The target was a tail assembly chaperone from Mycolicibacter, or possibly one domain of it: MSDDVTVDRPEFGNYPAGTEVFSAKFDAEDFLDPEFNDGREYPDGAIISIKRGKPIPQAWIIRHAGMDYDLRLKLYLKIFADDDALMAIFDLNDEAYKEFFDAWDEDGGVTPGKSPRSTKPSKRKKRR

The starting design was a 66-residue helical minibinder: VSPRDLAILRSLSRFLRRAERRVRRLEARGSPVYAIYRRRYREFLASFNAFLRENRLTLAEFERLQ

In silico complex, binder last:
């Protein structure tokens, strides 16, 4: 049986042309096990993209400064992610879920004026 | 309520319904990952409810604007 050599990587997050995005790459093992995840399977090299929200208006930050930071972070994520990207983030295992937020923060996250310091974070290393 | 904030509320509400369906299916199957999904769902639900309060809306009022 010949292997189907489809070169397209599954990408989660669909935004208008020209939109700047933050992207993180994951392998199948980074997602919750499909047996337990309603049968969903993710390929190696899955890409989850969210919009780069720069800058978040200072007036908006001040208006919502009374919200608990963790709650604001979820709100920010929904502002920058479409539903398919957010659902893919929901399907990450706990380690990869944390890694997504850490990589986003390193990219600049929601911090006003912060620029990505280096190359895009890509955590495809094997772990044993 | 500003049109921007209303759009964010609508988008988050739509996502929460999708996530809730996933959580209910995992619960019905007795899935070991149910607790992870429920925790994440509850975190986003709390964010939605806090944003409703920031906009001085009850859920019923928000539902009428849909």

The site was mostly helical. Target Leu86, Met87 and Phe90 formed a nonpolar center, with Leu32 and Phe36 on one side and Trp60, Leu71 and Leu75 on the other. Charged target residues bordered these patches, including Asp38, Asp91, Asp94, Lys74 and Lys78. The binder covered the site with its first two helices.

All structures and outcomes described here came from computation, and none was measured. At each step, a script made substitutions in the baseline, meaning the best design so far.

Step 1 combined Arg22Lys with Tyr37His and was predicted to be very harmful. Binder Arg22 had formed a salt bridge with target Asp91, while Tyr37 had hydrogen-bonded to the same aspartate and rested against target Leu32 and Phe90. The variant could not be placed reliably. The smaller histidine may have failed to span these partners, but the two substitutions were not separated here.

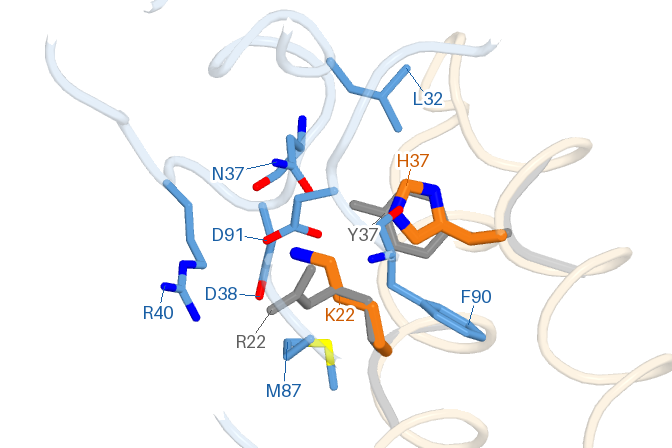
Tyr37His and Arg22Lys, overlaid on the baseline pose near target Leu32, Phe90 and Asp91, with old side chains gray, new ones orange and target residues blue. Each close-up shows one of several predicted models, with close polar atoms joined by dashes; the text counts only contacts that most of the models share.

In step 2, Leu26Asn and Arg40Tyr gave much lower predicted affinity. Binder Leu26 had touched target Phe36. Binder Arg40 had hydrogen-bonded to the target backbone at Phe90 and Leu92, lain against Phe90 and Tyr97, and paired with Asp94. No dependable pose emerged, plausibly in part because tyrosine lacks arginine's charge and multiple hydrogen-bond donors. The starting design remained the baseline.

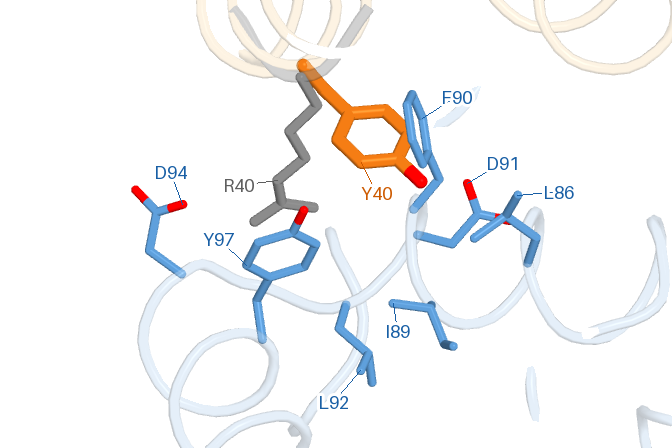
Arg40Tyr, overlaid on the baseline pose near target Phe90, Leu92, Asp94 and Tyr97.

Step 3 introduced Leu12Phe and Ser47His, a pair computed to be favorable, and both were carried forward. Binder Phe12 met target Lys78 as leucine had, perhaps offering a broader surface to the lysine's carbon chain. His47 gave up serine's hydrogen bonds to the target backbone at Leu71 and Leu75, and instead lay against Leu71, Lys74 and Leu75. Elsewhere, binder Arg21 gained a salt bridge to target Asp38, while those to target Asp94 disappeared. Neither substitution could be credited alone.

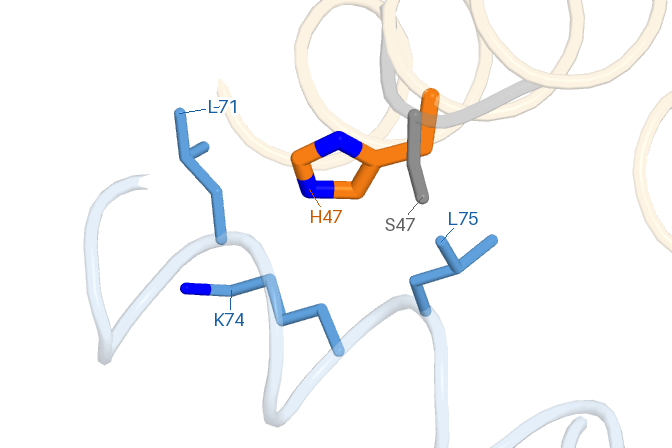
Ser47His beside target Leu71, Lys74 and Leu75.

Step 4, Leu26Gly with Tyr37Met, was predicted to destabilize the complex greatly. Binder Leu26 had covered target Leu32 and Phe36, whereas glycine made no lasting contact. Met37 still reached target Phe90 but lost tyrosine's contacts with Leu32, Asp91 and the Leu92 backbone. Less buried surface was a likely cost, and glycine also tends to weaken helices.

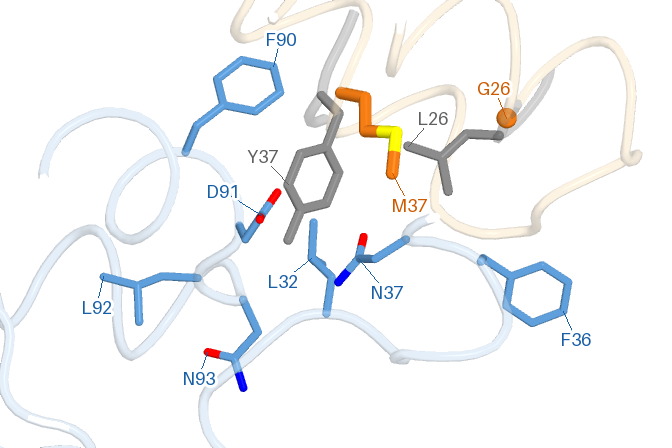
Tyr37Met and Leu26Gly among target Leu32, Phe36, Phe90 and Asp91.

With Arg40Lys, Tyr41Phe and Phe44Trp in step 5, predicted affinity was lower. Binder Lys40 kept arginine's contacts, while Phe41 only grazed target Phe90, on which tyrosine had rested. Trp44 retained target Lys74, Leu77 and Phe90, adding Lys78 and a hydrogen bond to Tyr97. Polar contacts elsewhere were both gained and lost, so the contacts gave no clear explanation.

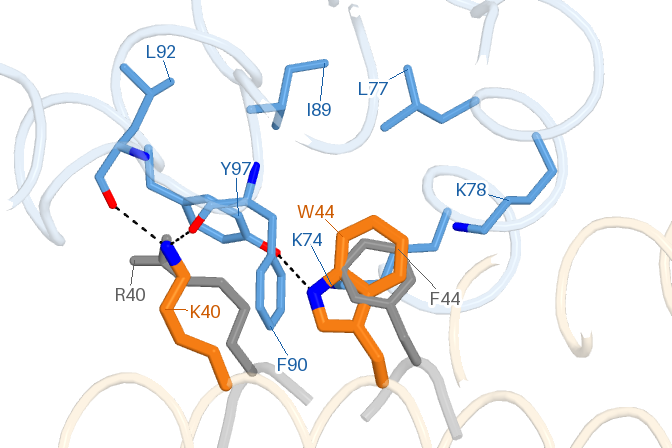
Arg40Lys and Phe44Trp with target Lys74, Lys78, Phe90 and Tyr97.

Step 6 brought Ser11Asn, Phe15Leu and Arg29Gln, which were computed to be strongly unfavorable. Binder Ser11 had hydrogen-bonded to target Asp83, Phe15 had covered target Leu86, Met87 and Phe90, and Arg29 had paired with target Glu35. The variant had no trustworthy pose. Shrinking the side chain over the nonpolar center was one plausible cause, alongside the two polar changes.

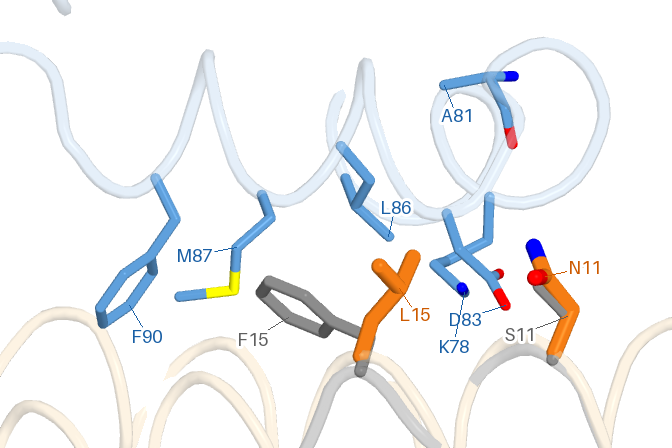
Phe15Leu and Ser11Asn, overlaid on the baseline pose near target Asp83, Leu86, Met87 and Phe90.

In step 7, Phe15Asn and Tyr37Leu were predicted to be very harmful. Both original binder rings had contacted target Phe90, one from each helix, and without them the binder's placement was uncertain. Asparagine is poorly suited to a nonpolar patch, and leucine has no hydroxyl for hydrogen bonding, so either could have contributed.

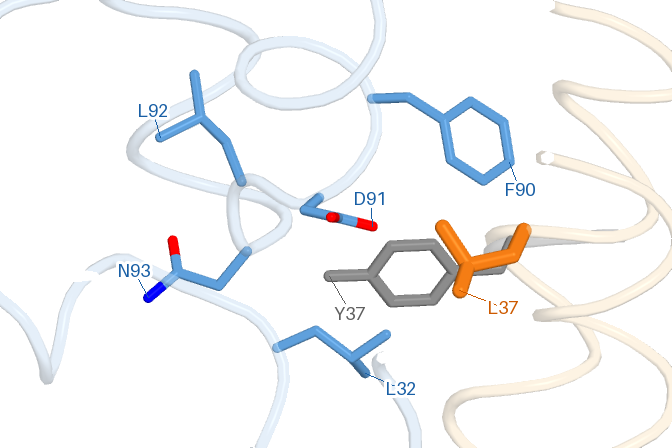
Tyr37Leu, overlaid on the baseline pose near target Leu32, Phe90, Asp91 and Leu92.

Step 8 joined Arg18Ile, Leu26Phe and Phe44Lys, and predicted affinity was far lower. Binder Arg18 had paired with target Asp84 and touched Met87, Leu26 had met target Leu32 and Phe36, and Phe44 had sat among target Lys74, Leu77 and Phe90. No reliable complex emerged. Lys44 would presumably have put a positive charge in a largely nonpolar pocket, beside a target lysine.

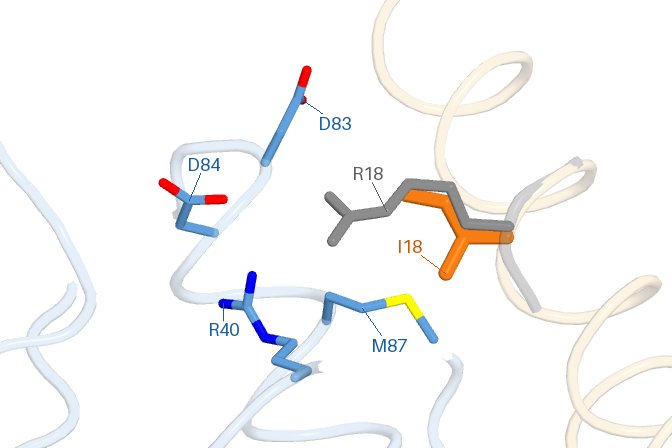
Arg18Ile, overlaid on the baseline pose near target Arg40, Asp83, Asp84 and Met87.

Step 9, Arg40Lys with Ala60Glu, was computed to be unfavorable. Binder position 60, on the third helix, made no persistent target contact before or after. Lys40 preserved the bonds to the target backbone and the contacts with Phe90 and Tyr97, although binder Arg21 lost its salt bridge to target Asp38. Together with step 5, this suggested a preference for arginine that the local contacts did not explain.

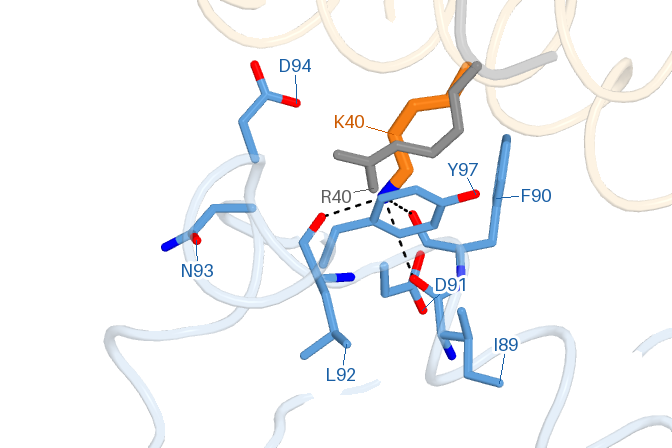
Arg40Lys beside target Phe90, Leu92, Asp94 and Tyr97.

In step 10, Ser11Lys, Arg25Glu and Leu26Gly were predicted to destabilize the complex severely. Binder Lys11 traded serine's bond to target Asp83 for bonds to the backbone of Lys78 and Ala81. Glu25 put a negative charge beside target Asp38, formerly arginine's salt-bridge partner, and Gly26 scarcely reached target Phe36. The binder shifted, possibly through charge repulsion and lost packing together.

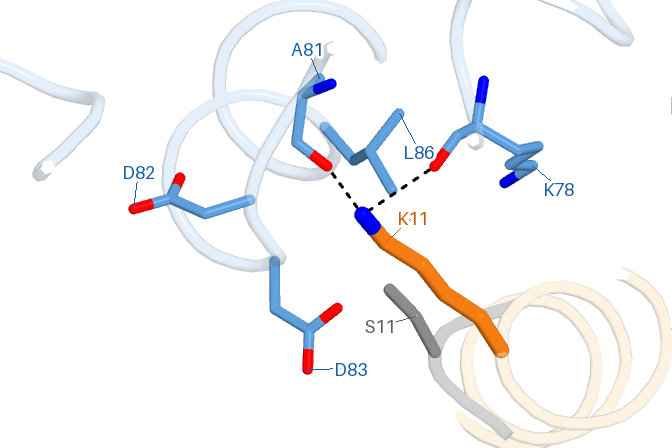
Ser11Lys with target Lys78, Ala81 and Asp83.

Step 11 paired Arg21Glu with Phe44Leu and gave much lower predicted affinity. Binder Glu21 lost arginine's salt bridge to target Asp38 and found no steady partner. Leu44 kept target Phe90 but no longer reached Lys74 or Leu77. Leucine may have been too small for this pocket, though the charge reversal could also have mattered.

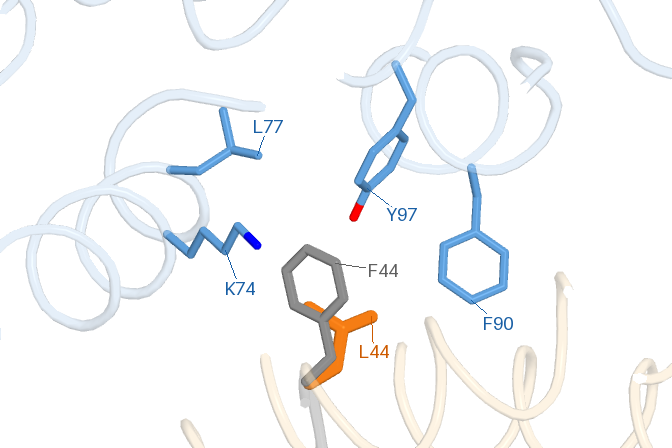
Phe44Leu among target Lys74, Leu77, Phe90 and Tyr97.

Arg22His, Leu26Pro and Ile36Thr, in step 12, were computed to be highly unfavorable. Binder Arg22 had engaged target Asn37, Met87, Phe90 and Asp91, Leu26 had covered target Leu32 and Phe36, and Ile36 had touched target Asp94. The variant could not be positioned with confidence. Proline lacks the backbone hydrogen that a helix uses, so it may have distorted the binder's first helix.

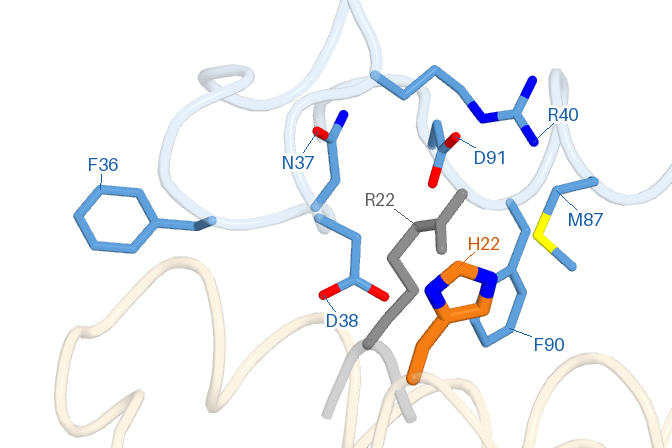
Arg22His near target Asn37, Met87, Phe90 and Asp91.

Step 13 made Arg10Gln and His47Ser, which were predicted to be helpful and entered the baseline. Binder position 10 had no steady target contact with either residue. The restored Ser47 again hydrogen-bonded to the backbone of target Leu71 and Leu75, and binder Phe12 now reached Leu75 too. Only Gln10 and Phe12 now distinguished the baseline from the start. Histidine was therefore dispensable, and Phe12 seemed the likelier source of the gain in step 3.

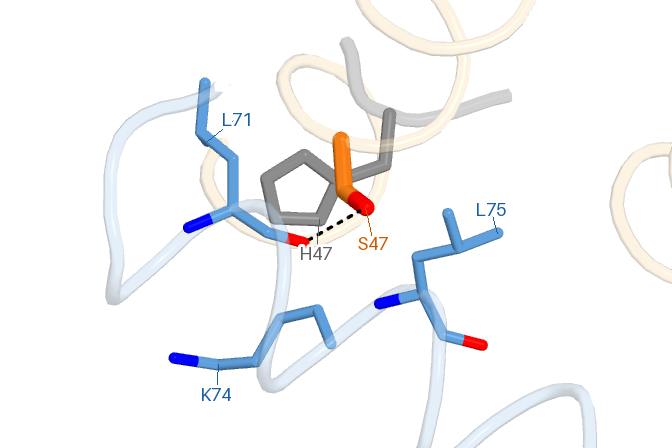
His47Ser beside target Leu71, Lys74 and Leu75.

With Arg22Lys, Tyr41Phe and Glu54Ser in step 14, predicted affinity was higher, and all three were kept. Binder Lys22 preserved the salt bridge to target Asp91 and added a hydrogen bond to Asn37, despite lying near the target's own Arg40. Binder position 41 still only brushed target Phe90, and Ser54 kept glutamate's bond to target His64 and contact with Met67. Binder Ser31 and Tyr37 also gained bonds to the target backbone. No single substitution was isolated, but the tolerance of Lys22 pointed toward Tyr37His as the problem in step 1.

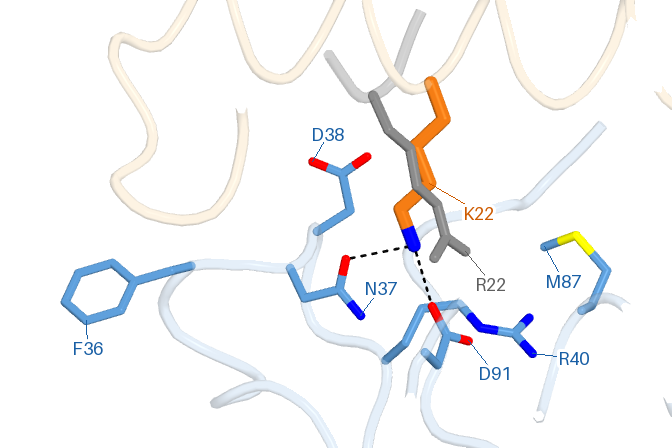
Arg22Lys with target Asn37, Arg40 and Asp91.

Step 15, Ser31Asn with Arg40Gln, was predicted to be severely harmful. Ser31, in a binder loop, had bonded to the backbone of target Phe36. Binder Arg40 had again been paired with target Asp94, alongside its contacts with Phe90, Leu92 and Tyr97. No convincing pose remained. The shorter, neutral glutamine probably could not sustain that network, and the loop change may have added to the cost.

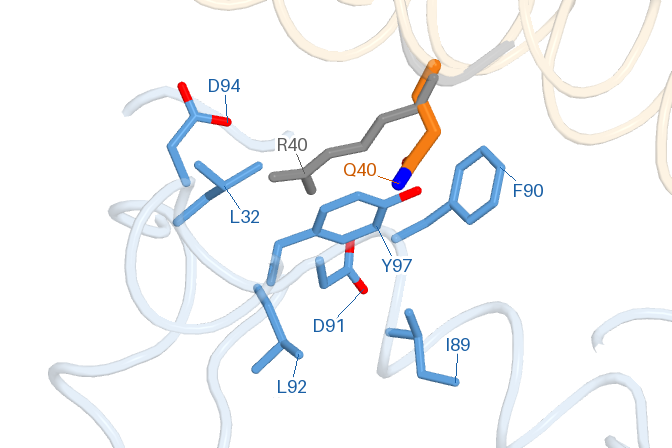
Arg40Gln, overlaid on the baseline pose near target Phe90, Leu92, Asp94 and Tyr97.

In step 16, Glu43Asn and Ser47Tyr were computed to be very unfavorable. Binder Glu43 had only skimmed the target, and Asn43 made no steady contact. Tyr47 leaned on target Lys74 but lost serine's backbone bonds to Leu71 and Leu75. The pose moved, and binder Ser31 and Val33 lost hold of target Phe36. Since histidine had been accommodated at position 47, the longer tyrosine may have exceeded the available room.

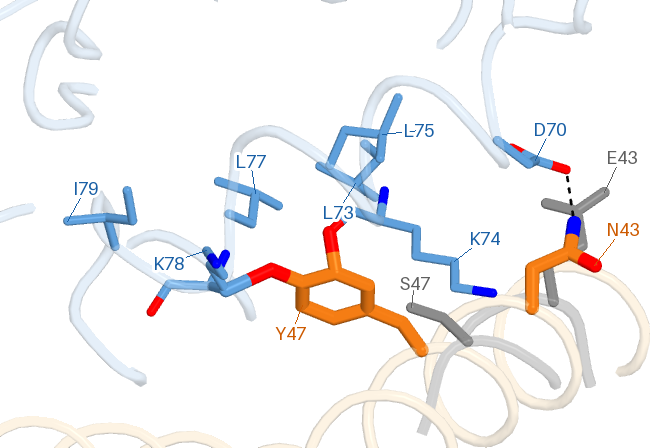
Ser47Tyr and Glu43Asn near target Lys74, Leu75 and Lys78.

Step 17 combined Ser11Asp, Arg18Ile and Pro32Leu, and predicted affinity was far lower. Binder Ser11 had bonded to target Lys78, Arg18 had paired with target Asp3 and touched Met87, and Pro32 had rested on target Phe36. With no reliable pose, the cause was uncertain. Adding a negative charge and removing a positive one may have suited the acidic target surface poorly.

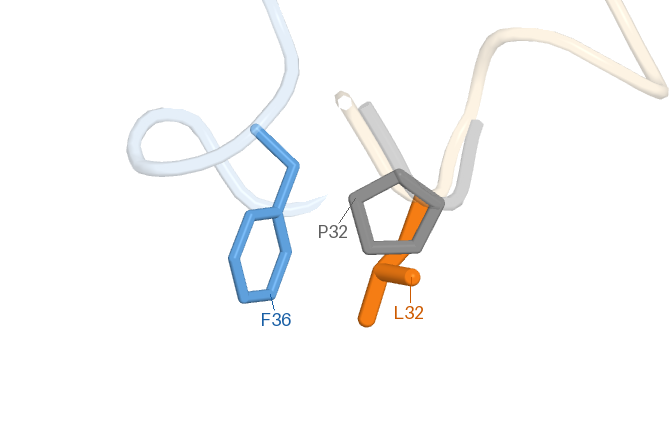
Pro32Leu, overlaid on the baseline pose beside target Phe36.

Step 18 introduced Arg39Met and Phe44Val, which were predicted to destabilize the complex greatly. Binder Arg39 had formed a salt bridge with target Asp94, and Phe44 had filled the space among target Lys74, Leu77, Leu86 and Phe90. The variant's placement was unresolved. Methionine cannot form that bridge, and valine, which is small and less suited to helices, probably left the pocket underfilled.

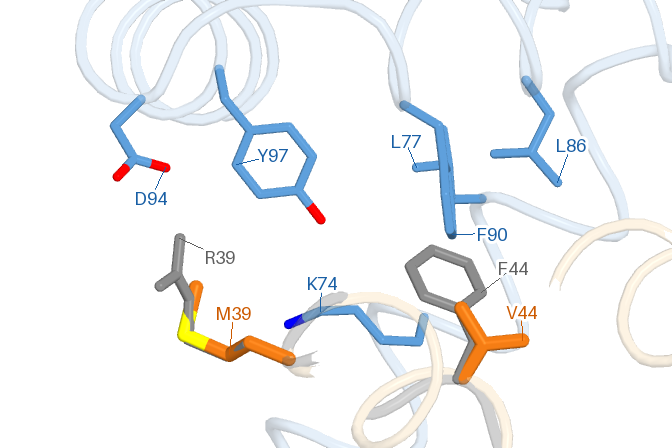
Phe44Val and Arg39Met, overlaid on the baseline pose near target Lys74, Leu77, Phe90 and Asp94.

The best design overall came from step 14 and carried Arg10Gln, Leu12Phe, Arg22Lys, Tyr41Phe and Glu54Ser. It was computed to be far more favorable than the start, with a confidently modelled interface. Its sequence was: VSPRDLAILQSFSRFLRRAERKVRRLEARGSPVYAIYRRRFREFLASFNAFLRSNRLTLAEFERLQ

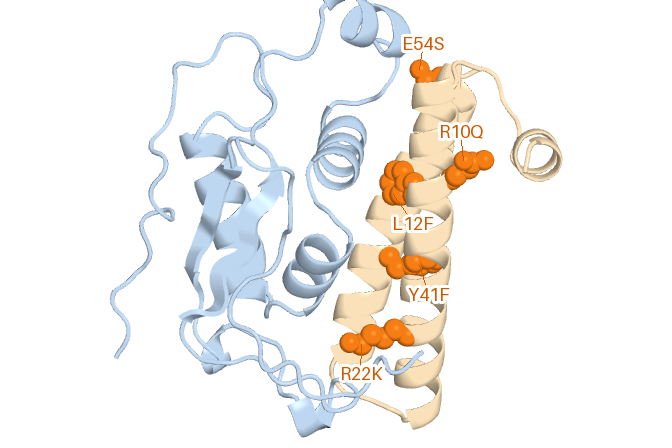
The whole final complex, with the target pale blue, the binder pale orange and side chains that differ from the start as orange spheres.

The predictions favored a binder that surrounded target Phe90 with aromatic side chains: Phe15, Tyr37 and Phe44. Beside them, they favored arginine at binder position 40, reaching both the target backbone and Asp94. Binder Phe12 and Phe51 extended the nonpolar contact over target Leu75, while Pro32 and Val33 covered target Phe36. A small hydrogen-bonding serine suited binder position 47, although histidine was tolerated. Around this core, the preferred design set positive side chains at positions 18, 22, 25, 29 and 39 against target aspartates.

Because substitutions always came in groups, each single-position preference remained an inference. The predictions disfavored variants that shrank any of the three central aromatics, replaced binder Arg40 even with lysine, or put tyrosine at position 47. They also went against glutamate near target Asp38 and against every variant that replaced binder Leu26, including those with helix-weakening glycine or proline.